The target is the flagellar export chaperone FlgN from Rheinheimera: MNDTIRHLLSSQQEQLELLLLLLQQEYSALGERQVEQLEMLLPEKQLCTDRIAELDRQLSQHEDLAQLKTQDWFHQQVAQLQSLLAECRQQTQVNQQIVEQSQVVIARLKSELLQSHGRSGLTYTAKGKPAIADKGPGIKA

The starting binder is a 68-residue minibinder: DSLEKEITILKLDDELLEKKIDYYINRKRRYLGYGGGETLEEILEKDEKLKEELEEFEEEYEEEMEKV

The site is a long, mostly helical surface of FlgN, and the binder lays its first helix along it. The start of that helix meets target residues V35, L38 and I106. Its middle passes the polar E26, K45 and Q96, then the hydrophobic L85 and the charged R89. Its far end reaches D56, F74 and V78.

Every structure here is computed, and every effect on binding is a prediction model's judgement of the interface, with nothing measured. Each trial mutates the template, meaning the best design so far. Mutated residues are always the binder's, and the partners they contact are the target's.

## Trial 1: E15D and L17I

E15 only grazes target Q96, while L17 rests against target L19 and L23. For E15D with L17I, the model expects binding to fall sharply, and it cannot place the variant with confidence. Isoleucine branches next to the backbone, and aspartate favors helices less than glutamate does, so either chemically modest change could disturb the helix or its fit.

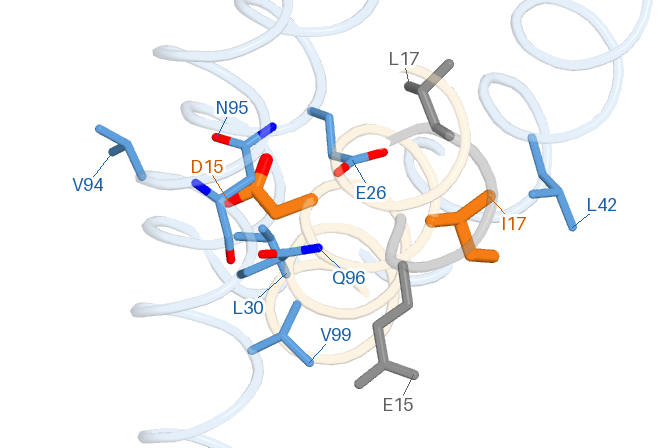
L17I and E15D overlaid on the template's pose near target E26, L42 and Q96, with old side chains gray, new ones orange and target residues blue. The close-ups each come from a single predicted structure, whose polar contacts are dashed; the description keeps to bonds found in a majority of the models.

## Trial 2: I7L and K11A

I7 lies against target S102 and Q103. K11 contacts V99 and hydrogen-bonds to Q103. Versus the template, I7L with K11A is predicted to bind far worse, and no reliable arrangement of the complex emerges. Leucine preserves the size and character of position 7, so the likelier cost is the loss of the long polar side chain at 11.

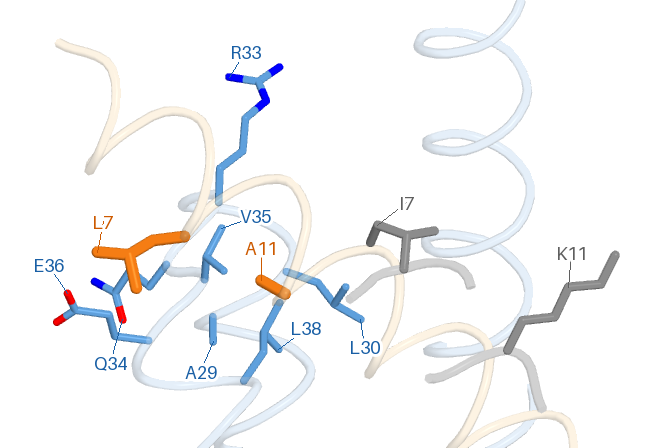
I7L and K11A overlaid on the template's pose, with target L30, R33, V35 and L38.

## Trial 3: S2F, E15Y and Y24M

S2 and E15 brush target V35 and Q96, respectively, while Y24 spreads across I52, A53, D56 and L85. Grafting S2F, E15Y and Y24M onto the template greatly loosens its predicted grip. The model finds no dependable pose. Large rings at the margins and a flexible methionine in a well-packed position are both possible liabilities, and the trial cannot separate them.

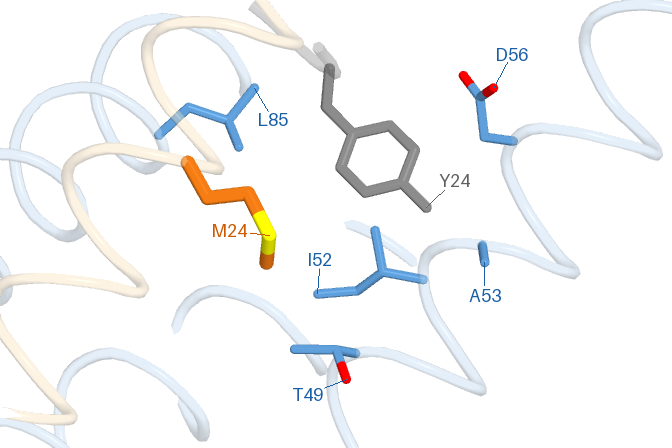
Y24M overlaid on the template's pose, with target I52, A53, D56 and L85.

## Trial 4: L10R, D13T and D14V

L10 contacts target L38. D13 and D14 both form salt bridges with K45, and D14 also meets Q96 and sits near the like-charged E26. Swap in L10R, D13T and D14V and the design ends up a far weaker binder by prediction, with its placement uncertain. Plausibly, arginine suits the hydrophobic L38 poorly, while target K45 is deprived of its acidic partners.

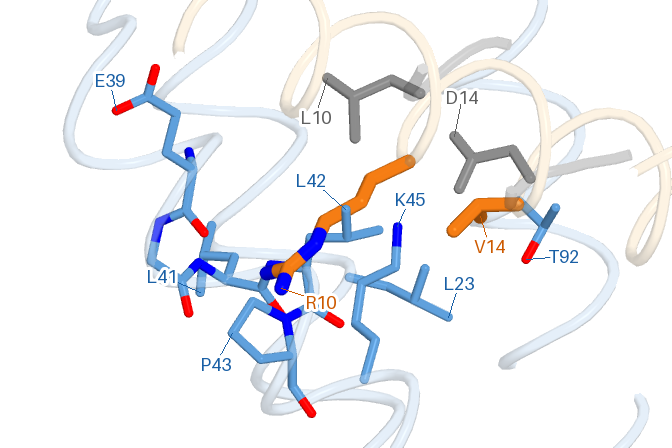
D14V and L10R overlaid on the template's pose, with target L23, E39, L42 and K45.

## Trial 5: D14N and K20Q

D14 pairs with target K45 but holds its negative charge close to target E26. K20 hydrogen-bonds to T49. For D14N with K20Q, the model expects binding to rise, and this variant becomes the template.

N14 hydrogen-bonds to E26, K45 and Q96 and lies against T92. Q20 keeps only a faint contact with T49. Binder L17 and E18 also settle against T92, although E18 gives up its hydrogen bonds to Q93 and Q96. The gain probably comes from position 14, though it is not tested alone. An amide both donates and accepts hydrogen bonds, so it can serve an acid and a base together, whereas aspartate attracts one and repels the other.

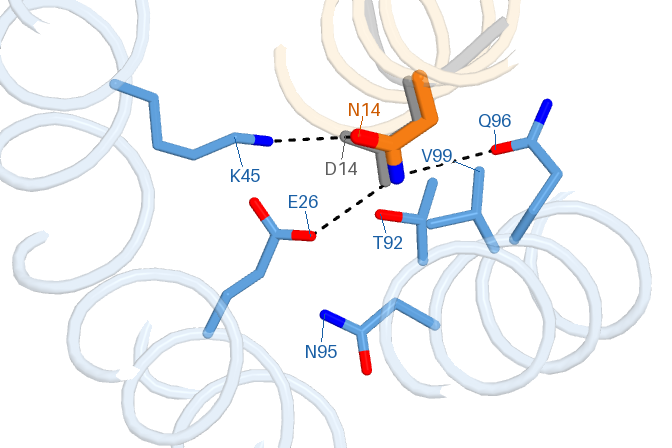
D14N among target E26, K45, T92 and Q96.

## Trial 6: E6L and R27M

E6 touches target L38 and the like-charged E39, and R27 forms a salt bridge with D56. Versus the template, E6L with R27M is predicted to bind about equally well, and neither mutation is carried forward.

L6 contacts V35, L38 and E39, while M27 rests on D56 without an ionic bond. Relief from repulsion at one end may offset the lost salt bridge at the other, or both changes may matter little.

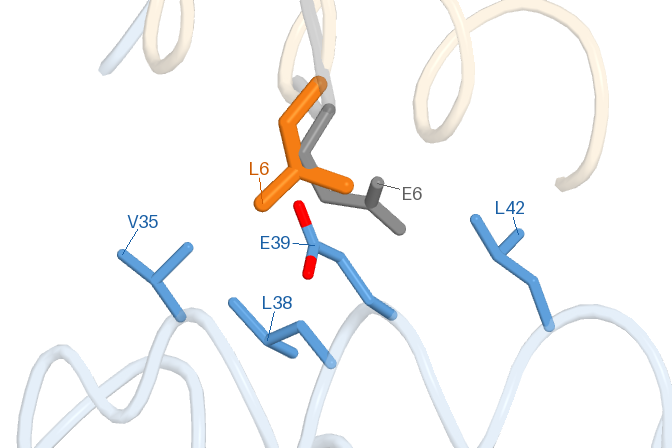
E6L beside target V35, L38, E39 and L42.

## Trial 7: L3M, Y31K and Y34H

L3 contacts target V35 and I106, Y31 leans on L65 and F74, and Y34, in the binder's loop, hydrogen-bonds to H75. Grafting L3M, Y31K and Y34H onto the template markedly weakens its modelled hold.

M3 trades I106 for R33 and L38. K31 keeps F74 but loses L65, and H34 has no lasting partner. A charged lysine is probably a poor substitute for a ring on this hydrophobic patch, though the other changes may share the cost.

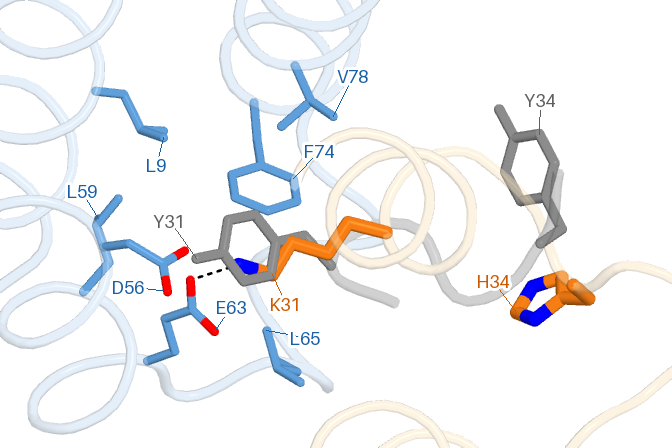
Y31K and Y34H, with target L59, L65, F74 and V78.

## Trial 8: E6R, I25Y and R27K

E6 sits by target L38 and E39, I25 touches L85, and R27 pairs with D56. Swap in E6R, I25Y and R27K and the predicted result is a weaker binder.

R6 forms a salt bridge with E39 but leaves L38. Y25 contacts Q82 and L85, and K27 keeps the D56 bridge while adding a hydrogen bond to S60. Elsewhere, binder L32 loses F74 and binder N14 no longer nestles against Q96. These contacts do not clearly explain the decline, and they show that an added salt bridge is no guarantee of a better design.

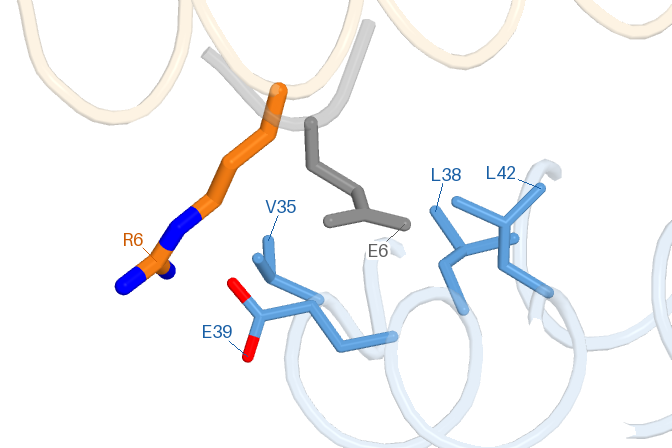
E6R beside target V35, L38, E39 and L42.

## Trial 9: I7V and Y24E

I7 contacts target V99, S102 and Q103, while Y24 covers I52, D56 and L85. For I7V with Y24E, the model expects binding to fall steeply.

The binder shifts on the target: V7 now occupies the patch that Y24 covered, and E24 lies against I106. In the original arrangement, glutamate would face hydrophobic residues and the negative D56, a mismatch that may drive the move.

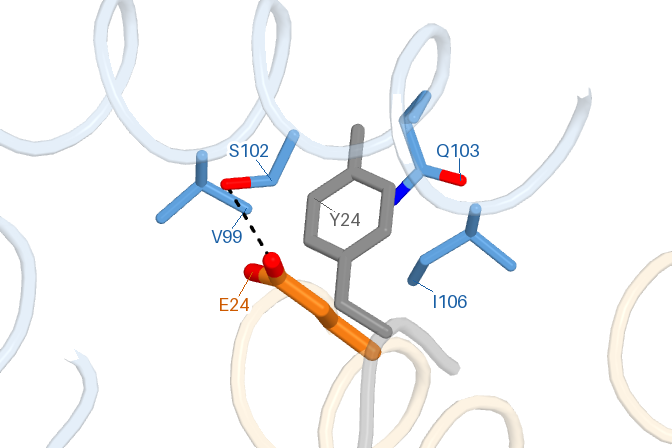
Y24E with the old binder overlaid on the variant's pose, near target V99, S102, Q103 and I106.

## Trial 10: K19R, L32I and K46V

Binder K19 and K46 have no persistent contact with the target, while L32 fits against F74, H75 and V78. Versus the template, the variant with K19R, L32I and K46V is predicted to bind worse.

R19 and V46 also stay off the interface. I32 retains H75 and V78 but loses F74, suggesting that leucine's reach matters here. The other mutations could still act indirectly through the binder's fold.

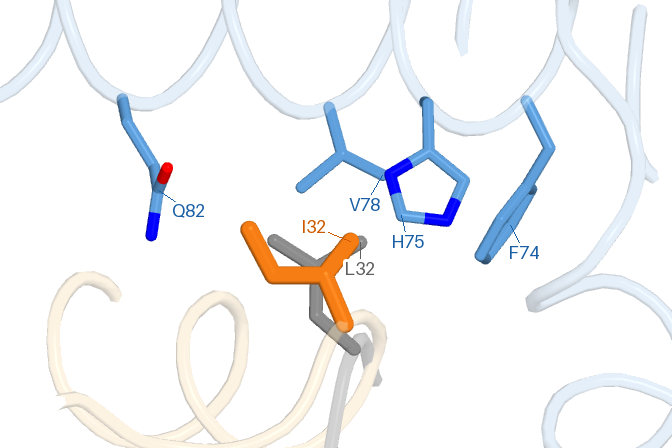
L32I beside target F74, H75, V78 and Q82.

## Trial 11: T8F and Y24A

T8 skims target Q103, and Y24 covers I52, D56 and L85. Grafting T8F and Y24A onto the template loosens its computed grip.

F8 makes no more of Q103 than threonine did. A24 reaches only L85, and binder N14 loses its hydrogen bond to E26. Alanine is probably too small to fill the space at position 24.

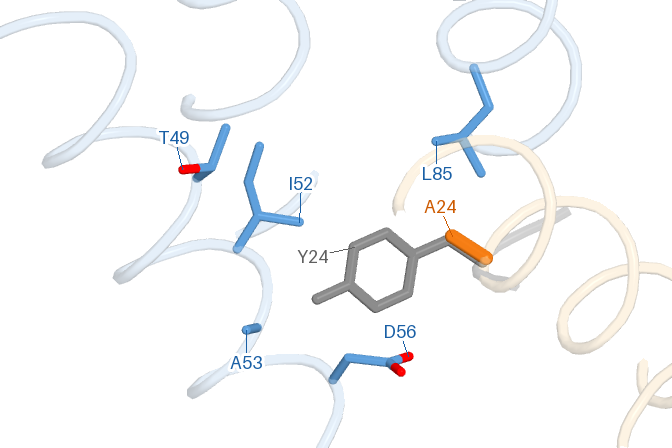
Y24A facing target I52, A53, D56 and L85.

## Trial 12: I21A, Y24M and R27N

I21 sits against target L85, C88 and R89, Y24 covers the neighboring patch, and R27 pairs with D56. Swap in I21A, Y24M and R27N and the model gives a much weaker binder.

The pose changes altogether. M24 lands on V99, S102, Q103 and I106, while A21 and N27 make only glancing contacts. Trimming a central hydrophobic residue while altering its neighbors likely leaves too little to hold the helix in place.

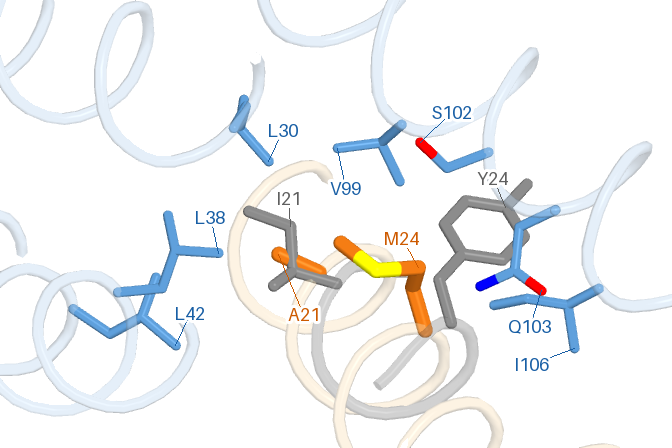
Y24M and I21A with the old binder overlaid on the variant's pose, near target L42, V99, Q103 and I106.

## Trial 13: I7L, K11R and Y24L

I7 contacts target V99, S102 and Q103. K11 touches V99, hydrogen-bonds to Q103 and makes a backbone hydrogen bond with Q96. Y24 covers I52, D56 and L85. For I7L, K11R and Y24L, the model expects binding to rise, and the variant becomes the template.

L7 keeps the same partners, R11 retains only the Q96 bond, and L24 holds D56 and L85. The new contacts appear elsewhere: binder L17 reaches T49, R27 hydrogen-bonds to S60, and K28 meets V78. A compact leucine at 24 may let the helix seat better, but no single mutation can be credited. The acceptance of I7L here adds to the suspicion that K11A caused the drop in trial 2.

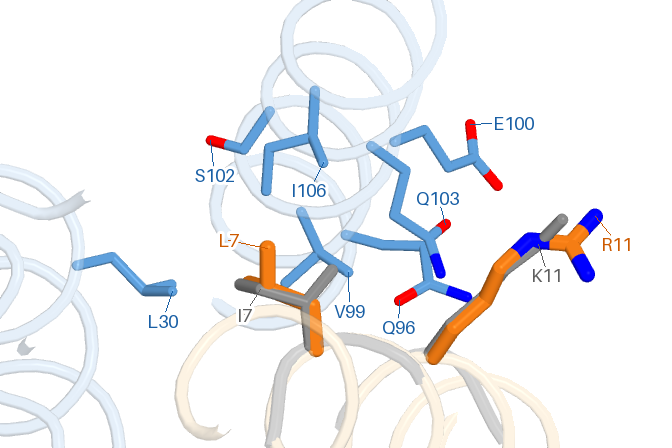
I7L and K11R near target Q96, V99, S102 and Q103.

## Trial 14: K28L and L32A

K28 hydrogen-bonds to target Q12, forms a salt bridge with D56, and runs along V78, L81 and Q82. L32 contacts F74, H75 and V78. Versus the template, K28L with L32A is predicted to bind worse.

L28 keeps the packing and adds L85, but cannot make the polar bonds. A32 merely brushes K69 and H75, and binder E18 loses its salt bridge with R89. Lysine seems to suit position 28 because it offers both a hydrocarbon stem and a charged tip, though the emptied space at 32 may matter as much.

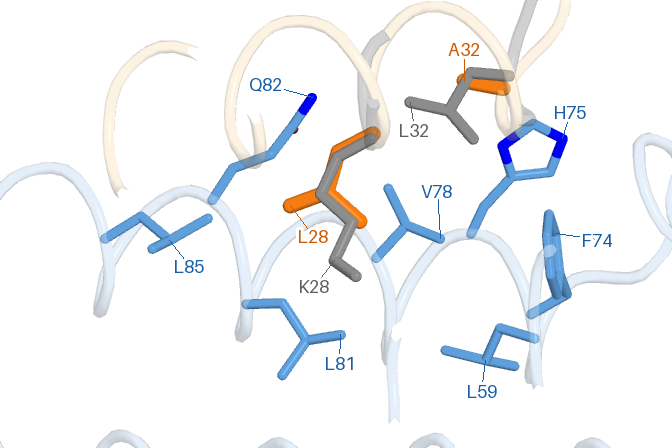
K28L and L32A near target F74, H75, V78, L81 and L85.

## Trial 15: L3Y, R27Q and L32A

L3 contacts target V35 and I106, R27 bonds to D56 and S60, and L32 rests on F74, H75 and V78. Grafting L3Y, R27Q and L32A onto the template severely weakens its predicted hold.

The binder adopts another pose, with Y3 on L81 and L85, Q27 on I106, and A32 off the target. Disturbing both ends of the helix at once probably removes the preference for the original placement.

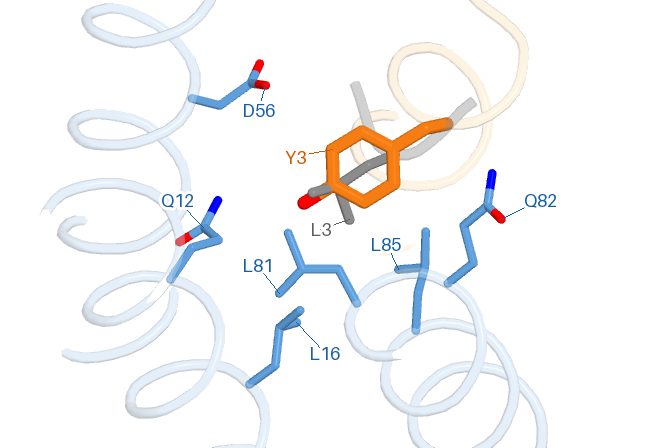
L3Y with the old binder overlaid on the variant's pose, near target D56, L81, Q82 and L85.

## Trial 16: S2A, L7I and K28R

S2 grazes target V35, and L7 contacts V99, S102 and Q103. K28 bonds to Q12 and D56 while lying along V78, L81 and Q82. Swap in S2A, L7I and K28R and the design is predicted to be a far weaker binder.

A2 and I7 keep their predecessors' contacts. R28 preserves the polar bonds but loses V78 and L81. Nearby, binder Y31 loses its hydrogen bonds to D56, and binder L32 loses F74. Arginine's broader tip may crowd this corner, although the return to isoleucine at 7 could contribute.

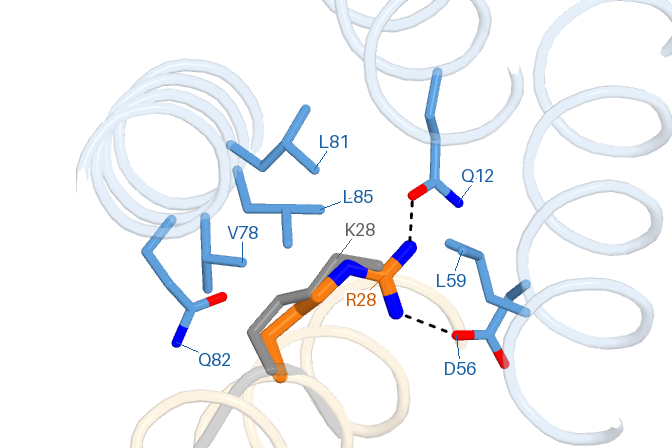
K28R among target Q12, D56, V78, L81 and Q82.

## The final design

The best design comes from trial 13 and carries I7L, K11R, D14N, K20Q and Y24L. Its modelled interface is confident, and it is predicted to bind far better than the start.

Its sequence is: DSLEKELTILRLDNELLEKQIDYLINRKRRYLGYGGGETLEEILEKDEKLKEELEEFEEEYEEEMEKV

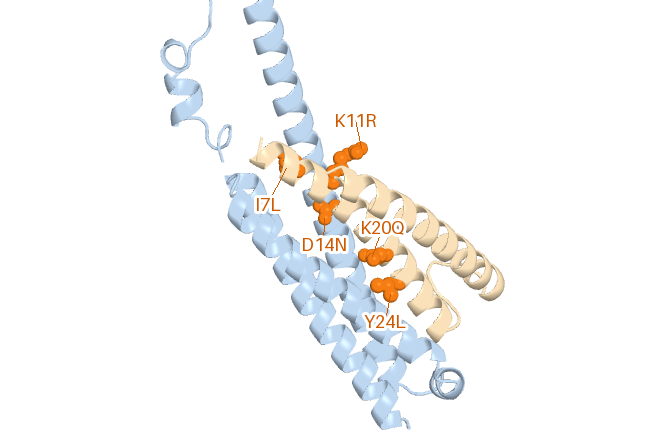
The whole final complex, with the target pale blue, the binder pale orange, and side chains that differ from the start as orange spheres.

## What FlgN wants from a binder

The predictions favor a long helix with hydrophobic side chains at binder positions 3, 7, 10, 17, 21, 24, 25 and 32. Leucine serves at most of these, notably at 24 against target L85 and at 32 against F74 and V78, while I21 fits against L85, C88 and R89. Tyrosines at 31 and 34 cover the far end.

Among the polar positions, the model favors a neutral amide at 14 between target E26 and K45, a long basic residue at 11, and lysine at 28 reaching Q12 and D56. Acidic residues at 13, 18 and 22 pair with target K45 and R89. Positions 6 and 27 appear more tolerant.

Since mutations always came in groups, the cautions are inferences. The predictions disfavor alanine at 11, 21, 24 or 32, charge at 10, 24 or 31, and the assumption that similar residues are interchangeable: L17I, L32I and K28R all appear in variants predicted to bind worse.